# Editing a minibinder against the PE domain of PE_PGRS24

The target is the PE domain of the uncharacterized PE-PGRS family protein PE_PGRS24 from Mycobacterium tuberculosis.

Target sequence: MSFVIAAPETLVRAASDLANIGSTLGAANAAALGPTTELLAAGADEVSAAIASLFAAHGQAYQAVSAQMSAFHAQFVQTFTAGAGAYASAEAA

Starting binder sequence: SSPKEKLIAALEKSIEEAEKLIEGLEKAIEIAEDKEELREILKSILSNEKNIKAKLEEVKEVVEAFN

Predicted structure:
């Protein structure tokens, strides 16, 4: 029951920001299809392939963030639920 | 390592990959010098990626402050 109680809003906001990032990254990847095709037509196929690979790598790294945020949030909720249970017991008494 | 440490490591990796993508997009913009419409589309994507990186950095700072 340390001083972690004051942070749930901040964690909820961070989780919301991550969800927005996932949507925005997906949209950016989709938007890159036309430009990478035009780069190939201009003879810049090395750059076009690099951008596609970089979007894939960033997408994978983002998925790892999403998974680890879920795990971190679950640990926080477990700690908070234990504290809330103690509070609820005191309130009911 | 703890879930917080794993999350920070994942955030650092995602920021690194965002930096690489930003550099790649900047190079693509330079190469697309004669194609103004292509350059504008790439610049819009680049701006979006810079915003993503900045937001990931903010999330990392929030998570670090839980210590």
């Amino acid at each position: 029951m340390s001083f972690v109680i004051a942070a749930p809003e901040t964690l909820v906001r961070a989780a919301s920001d991550l969800a927005n990032i996932g949507s925005t990254l997906g949209a950016a990847n989709a938007a890159a299809l036309g430009p990478t095709t035009e780069l190939l037509a201009a003879g810049a196929d090395e750059v076009s392939a690099a951008i596609a690979s970089l979007f894939a790598a960033h997408g994978q790294a983002y998925q790892a963030v999403s998974a680890q945020m879920s795990a971190f949030h679950a640990q926080f909720v477990q700690t908070f639920t234990a504290g809330a249970g103690a509070y609820a017991s005191a309130e009911a008494a | 390592s703890s879930p917080k440490e794993k999350l920070i490591a994942a955030l650092e990796k995602s920021i690194e990959e965002a930096e690489k993508l930003i550099e790649g997009l900047e190079k693509a913009i330079e190469i697309a010098e004669d194609k103004e419409e292509l350059r504008e589309i790439l610049k819009s994507i680049l701006s979006n990626e810079k915003n993503i990186k900045a937001k990931l950095e903010e999330v990392k700072e929030v998570v670090e402050a839980f210590n």

All structures here, and all verdicts on whether binding rises, falls or holds, are computed rather than measured.

## 1. Lysine 35 to methionine, isoleucine 52 to aspartate

Under these two edits, the binder's predicted affinity stays about level. In the binder's loop, Lys35 has no consistent partner, and Met35 only grazes target Ala42. On the second helix, Ile52 rests against target Thr24 and Leu25, whereas Asp52 meets target Ile21 and hydrogen-bonds to Thr24. The new bond may offset the lost nonpolar contact. The starting sequence remains the working design.

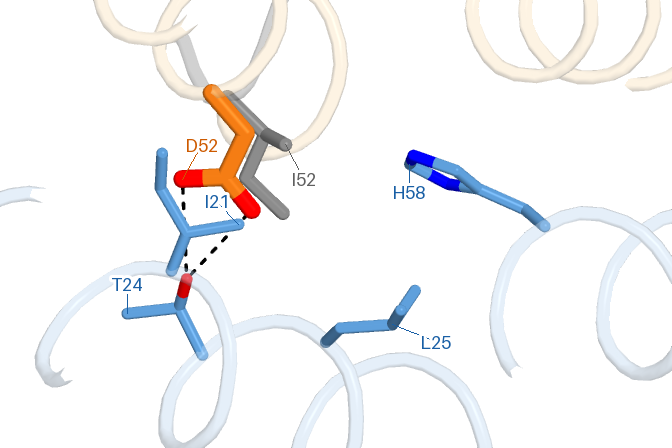
Isoleucine 52 (gray) to aspartate (orange), with target Ile21, Thr24, Leu25 and His58 in blue. These views use one predicted model apiece and draw its polar contacts as dashes; the text counts only contacts that most of the models share.

## 2. Leucine 7 to alanine

The alanine variant shows reduced predicted binding to the target. Leu7, on the binder's first helix, lies against target Gln68, Met69 and Phe72, while Ala7 reaches only Gln68. A lone methyl group probably leaves the greasy methionine and phenylalanine side chains poorly covered. Leu7 stays.

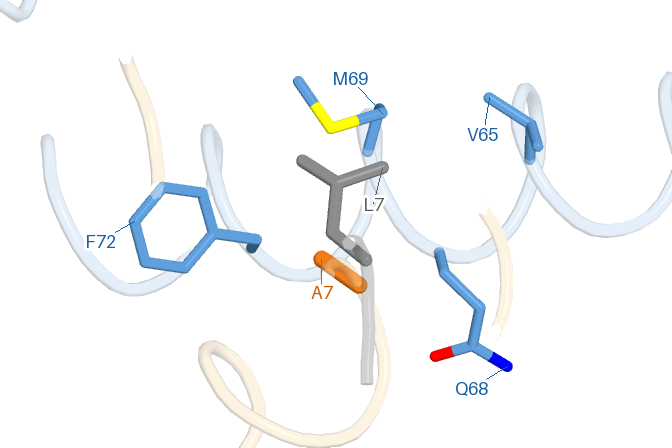
Leucine 7 to alanine, with target Val65, Gln68, Met69 and Phe72.

## 3. Leucine 38 to alanine

Relative to the working design, this edit makes the modelled interaction stronger. Leu38, on the binder's second helix, touches target Pro35, Glu38 and Leu39, and Ala38 keeps only Pro35. Lost contacts do not explain a gain, but the smaller residue may let the helices settle differently: binder Ser14 adds a backbone hydrogen bond to target His58, and binder Ile52 reaches target Ile21. Ala38 is carried forward.

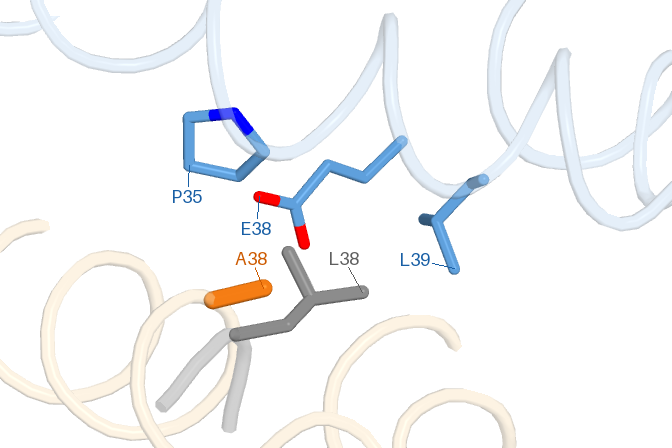
Leucine 38 to alanine, with target Pro35, Glu38 and Leu39.

## 4. Lysine 4 to valine

Under this edit, the computed affinity hardly moves. Near the start of the binder's first helix, Lys4 and Val4 both lean on target Phe72. The ring seems about as well served by lysine's hydrocarbon stem as by valine, suggesting that the charge matters little. The working design keeps Lys4.

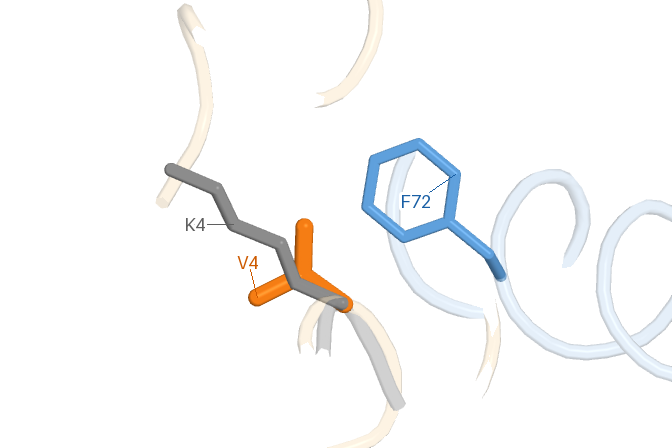
Lysine 4 to valine, with target Phe72.

## 5. Isoleucine 45 to methionine

The methionine variant is predicted to bind less well. Ile45, in the binder's second helix, sits against target Ala31 and Ala32. Met45 keeps both and extends to target Phe55, but binder Ser14 loses its backbone hydrogen bond to target His58. Alanines let a neighbouring helix approach closely, so this surface may suit compact isoleucine better than a long, flexible chain. Ile45 stays.

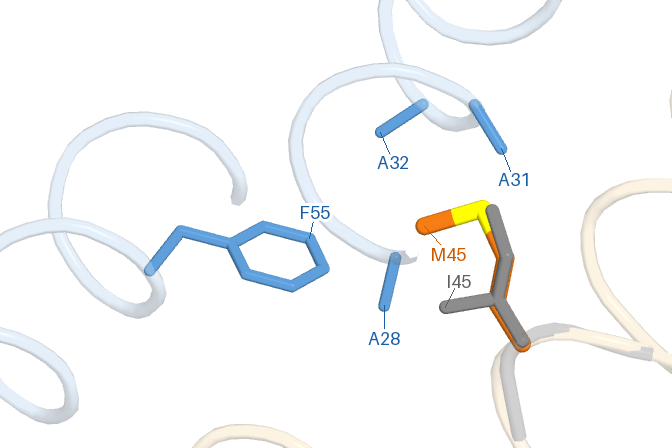
Isoleucine 45 to methionine, with target Ala28, Ala31, Ala32 and Phe55.

## 6. Lysine 35 to aspartate

Compared with the working design, this edit weakens the predicted interaction. The binder's loop residue Lys35 brushes target Glu38 and Ala42. Asp35 instead puts a negative charge near that same glutamate, and repulsion between the carboxylates is the likely cost. The edit is dropped.

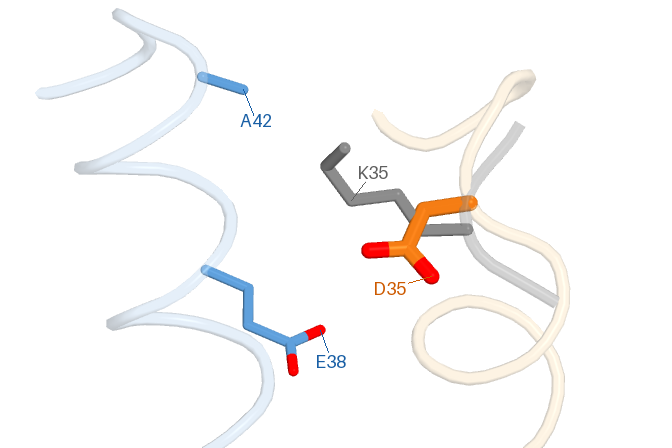
Lysine 35 to aspartate, with target Glu38 and Ala42.

## 7. Serine 14 to phenylalanine, valine 59 to isoleucine

Under this pair, the predicted affinity moves slightly upward. On the binder's first helix, Ser14 hydrogen-bonds to target His58 and touches Ala61. Phe14 gives up hydrogen bonding and spreads across target Ile21, Leu25, His58, Ala61, Tyr62 and Val65. On the second helix, Ile59 keeps valine's contacts with target Ala14 and Leu18 and adds Asp17.

Burying a ring in a largely nonpolar patch plausibly repays the lost bonds, though neither edit can be credited alone. Both enter the working design.

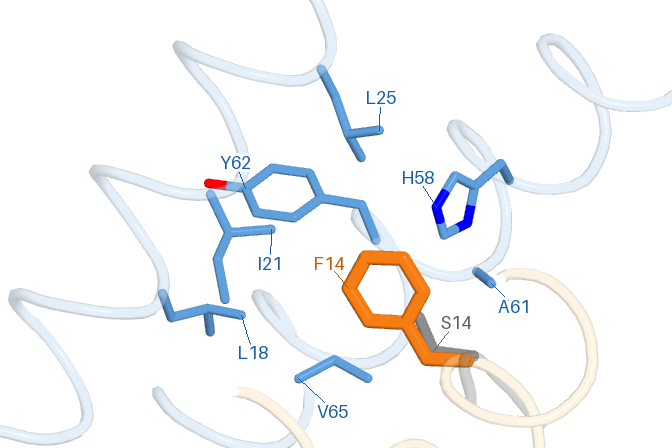
Serine 14 to phenylalanine, with target Ile21, Leu25, His58, Ala61, Tyr62 and Val65.

## 8. Proline 3 to glutamine, lysine 35 to tryptophan

This variant shows greatly reduced binding in the prediction. Binder Pro3, at the start of the first helix, touches target Phe72 and Gln75. Gln3 keeps these, adds target Ala71 and hydrogen-bonds to Gln68. In the loop, Trp35 lies against target Glu38, Leu39 and Ala42, where lysine made only glancing contact.

The richer contacts do not explain the loss. Proline's rigidity may be missed, or tryptophan may be too bulky. Neither edit is kept.

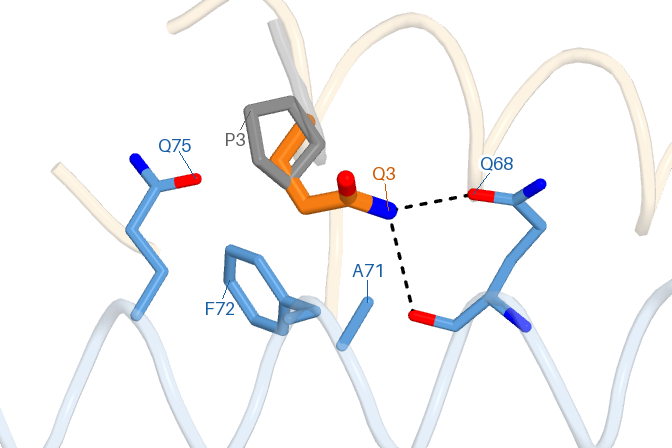
Proline 3 to glutamine, with target Gln68, Ala71, Phe72 and Gln75.

## 9. Lysine 55 to arginine, phenylalanine 66 to glutamine

Relative to the working design, these edits leave the computed interaction about as strong. On the binder's second helix, Lys55 skims target Asp17 and Ile21. Arg55 rests on Ile21 and hydrogen-bonds to target Asn20 and the Asp17 backbone. At the binder's tail, Phe66 covers target Ala7, Leu11, Phe72 and Phe76, while Gln66 retains only Phe72. A polar gain may cancel a hydrophobic loss, or both may be minor. Neither edit is adopted.

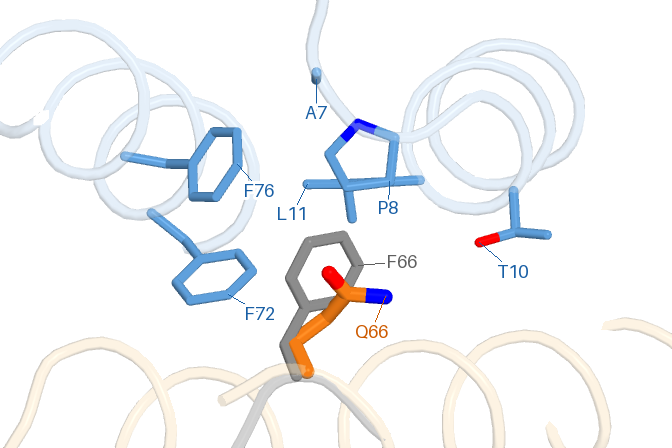
Phenylalanine 66 to glutamine, with target Ala7, Leu11, Phe72 and Phe76.

## 10. Phenylalanine 14 to leucine, isoleucine 45 to proline

Under these edits, the expected affinity moves downward. Binder Leu14 retains much of the ring's footprint but falls short of target Ile21 and Leu25. Binder Pro45 keeps target Ala31 and Ala32 but loses Ala28. Proline also lacks the backbone amide hydrogen that a helix uses for bonding, so it may distort the second helix. Either edit could be responsible, and both are dropped.

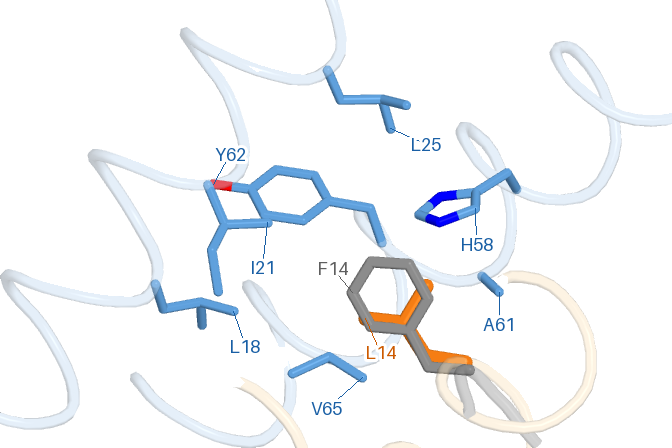
Phenylalanine 14 to leucine, with target Ile21, Leu25, His58, Ala61, Tyr62 and Val65.

## 11. Phenylalanine 14 to threonine, leucine 21 to valine

This variant shows far poorer predicted binding. In the working design, binder Phe14 spans the patch from target Ile21 to Tyr62, and binder Leu21 meets target Phe55 and His58. The variant cannot be placed reliably on the target, so its contacts are unknown. Both replacements are smaller and branch near the backbone, which could thin the interface and destabilize the first helix. Neither is retained.

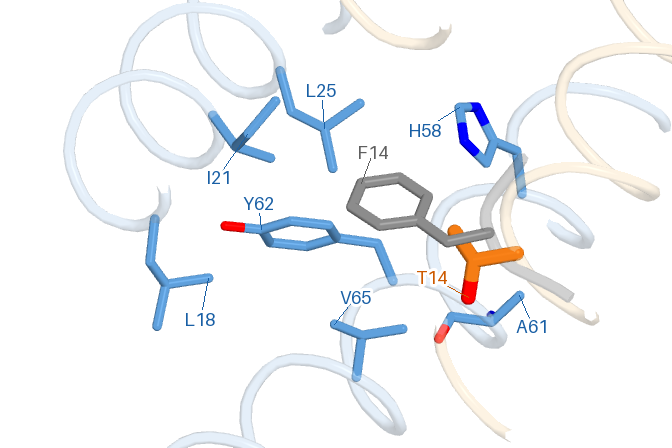
Phenylalanine 14 to threonine, with target Ile21, Leu25, His58, Ala61, Tyr62 and Val65.

## 12. Leucine 7 to alanine, phenylalanine 14 to alanine

Against the working design, the two alanines make the modelled interaction weaker. Binder Ala7 again loses target Met69 and Phe72, and binder Ala14 holds only target Ala61 out of the ring's broad patch. This agrees with variant 2 and suggests that the first helix needs nonpolar bulk, although the separate cost at position 14 is unknown. Leu7 and Phe14 stay.

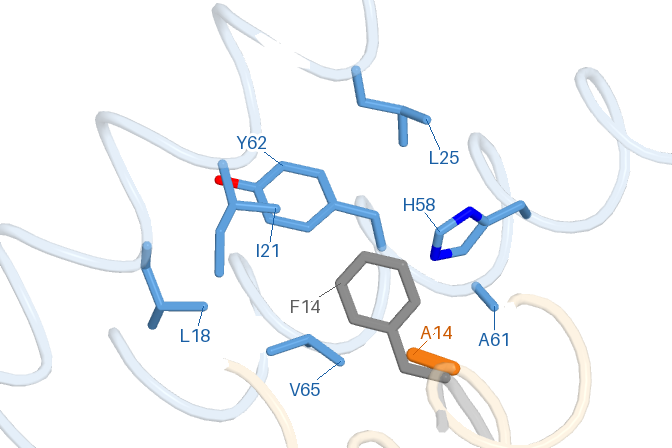
Phenylalanine 14 to alanine, with target Ile21, Leu25, His58, Ala61, Tyr62 and Val65.

## 13. Leucine 42 to histidine

Under this edit, the predicted affinity falls. Leu42, on the binder's second helix, rests on target Pro35, and His42 touches both Pro35 and Leu39. These partners are nonpolar and offer histidine's ring nitrogens little to replace water, which may explain the decline. Farther away, binder Ile59 also loses target Leu18. Leu42 is retained.

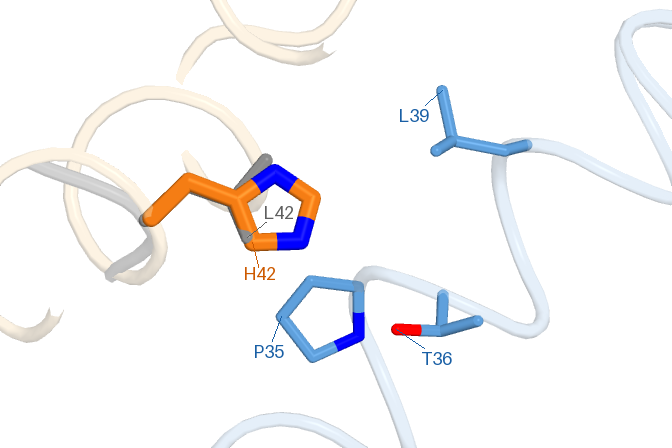
Leucine 42 to histidine, with target Pro35, Thr36 and Leu39.

## 14. Isoleucine 45 to methionine

Made on a working design that now carries Phe14 and Ile59, the methionine variant shows sharply reduced computed binding. Binder Met45 reaches target Phe55 and keeps Ala32, but gives up isoleucine's contacts with Ala28 and Ala31. Binder Ile41 loses target Ala31 too. As in variant 5, a close fit over the alanines appears to matter more than reach. The edit is discarded.

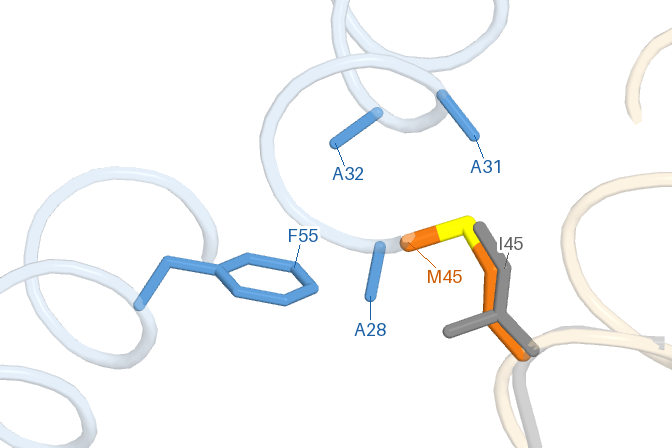
Isoleucine 45 to methionine, with target Ala28, Ala31, Ala32 and Phe55.

## 15. Leucine 7 to tyrosine, isoleucine 41 to tyrosine

Relative to the working design, the tyrosines make the predicted interaction far weaker. Binder Leu7 normally fits against target Gln68, Met69 and Phe72, and binder Ile41 against target Ala31 and Pro35. No trustworthy arrangement of the new complex emerges, so there are no contacts to compare. Large rings with polar tips may overcrowd either site. Both edits are dropped.

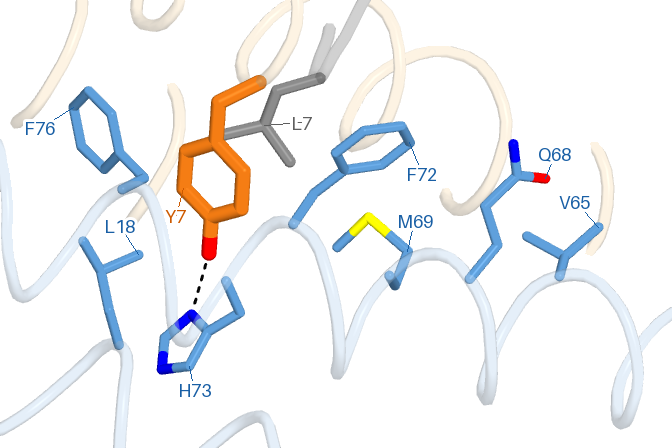
Leucine 7 to tyrosine, with target Leu18, Val65, Gln68, Met69, Phe72, His73 and Phe76.

## 16. Lysine 55 to tyrosine

Under this edit, the modelled affinity moves downward. Binder Tyr55 lies against target Asp17 and Ile21, which lysine only skims, and hydrogen-bonds to Asp17. However, binder Phe14 loses target Ile21, and binder Ala28 loses target Ile51. The tyrosine may gain its contacts at the expense of the wider fit, and it removes a positive charge near an aspartate. Lys55 stays.

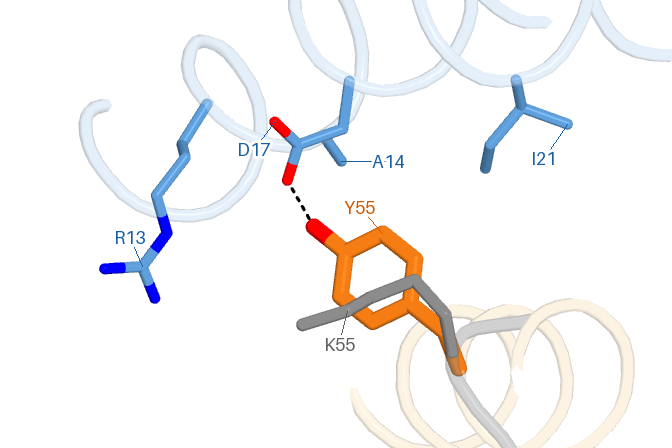
Lysine 55 to tyrosine, with target Arg13, Ala14, Asp17 and Ile21.

## 17. Lysine 35 to methionine, isoleucine 52 to aspartate

On the current working design, this pair gives improved predicted binding. Binder Met35 settles against target Glu38 and Leu39, replacing lysine's faint contacts. Binder Asp52 keeps isoleucine's contacts with target Ile21 and Thr24 but loses Leu25.

The same pair makes little difference in variant 1, where methionine scarcely reaches the target. The binder has since acquired Ala38, Phe14 and Ile59, and removing Leu38 may have freed target Glu38 and Leu39 for methionine. Neither edit is tested alone, so the credit remains unassigned. Both are carried forward.

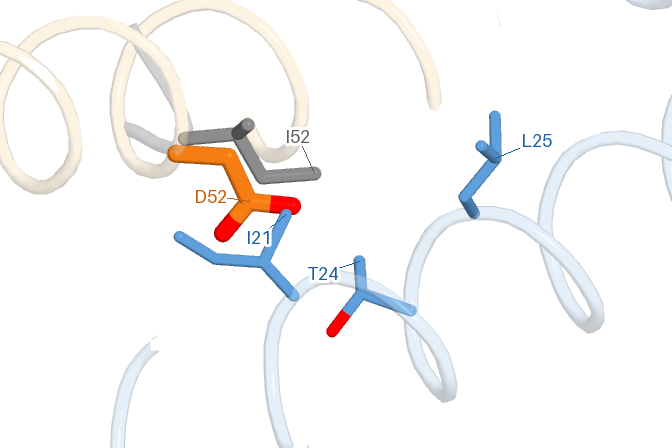
Isoleucine 52 to aspartate, with target Ile21, Thr24 and Leu25.

## 18. Isoleucine 41 to leucine, isoleucine 45 to tryptophan

Compared with the working design, these edits make the computed interaction much weaker. Binder Leu41 loses target Ala31 and Pro35 and merely grazes Thr36. Binder Trp45 keeps the target alanines and adds Thr36 and Phe55, but binder Ala38 and Leu42 both leave target Pro35. The large ring may wedge this stretch of helix away, though leucine could contribute. Both isoleucines stay.

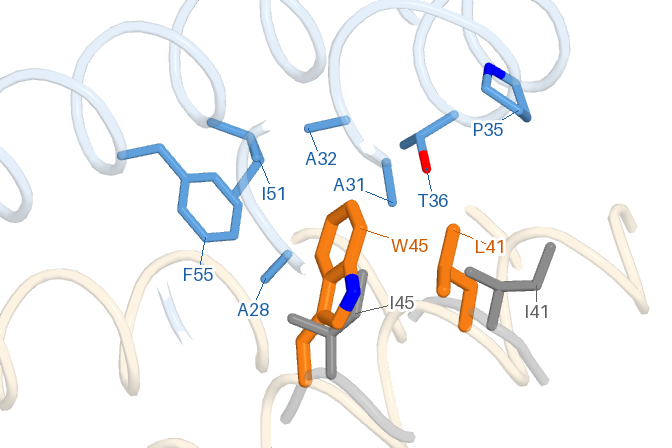
Isoleucine 45 to tryptophan and isoleucine 41 to leucine, with target Ala28, Ala31, Ala32, Pro35, Thr36 and Phe55.

## 19. Glutamate 17 to serine

Under this edit, the predicted affinity edges upward. Glu17, on the binder's first helix, touches target Ala61, whereas Ser17 sits against target His58 and hydrogen-bonds to it. Binder Leu21 also gains target Leu54. A short side chain with a hydroxyl plausibly suits the histidine while leaving room for a closer fit nearby. Ser17 is kept.

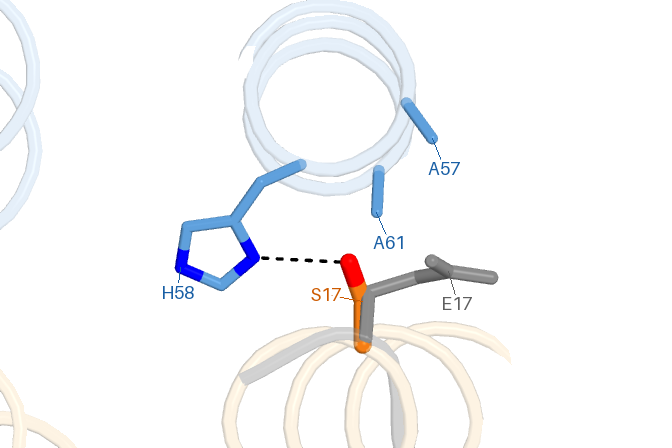
Glutamate 17 to serine, with target Ala57, His58 and Ala61.

## The resulting design and what the target wants

Variant 19 is the best design overall, carrying Phe14, Ser17, Met35, Ala38, Asp52 and Ile59. It is predicted to bind far better than the starting sequence, with a confidently modelled interface.

Final binder sequence: SSPKEKLIAALEKFIESAEKLIEGLEKAIEIAEDMEEAREILKSILSNEKNDKAKLEEIKEVVEAFN

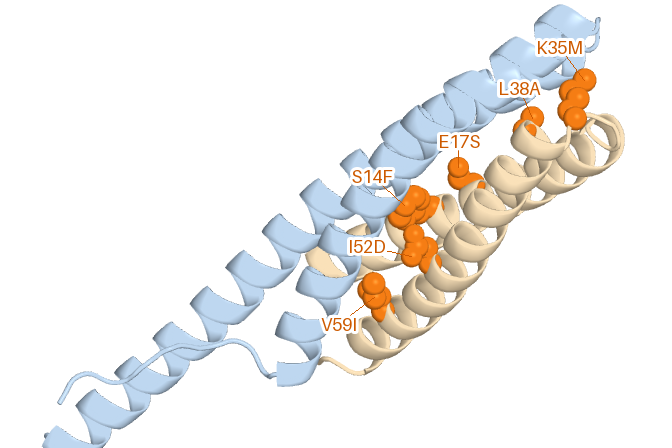
The whole final complex, with the target pale blue, the binder pale orange and side chains that differ from the start as orange spheres.

The predictions favor a mostly nonpolar face with carefully sized side chains. On the binder's first helix, that means leucine at 7 against target Met69 and Phe72, and a small hydrogen-bonding residue at 17 beside target His58. Phenylalanine at 14, reaching between target Ile21 and Tyr62, and leucine at 21, against target Phe55, are also favored, though only paired edits support them.

On the second helix, the predictions favor alanine at 38 and aliphatic residues at 41 and 42 around target Pro35, with isoleucine at 45 over target Ala28, Ala31 and Ala32. Binder Met35 and Asp52 help as a pair once the earlier edits are in place.

They disfavor alanine at binder position 7, a negative charge at 35, histidine at 42, methionine at 45 and tyrosine at 55. Proline and tryptophan at 45 also fare poorly within paired edits. Added contacts at one residue deserve caution whenever the rest of the binder loosens its hold.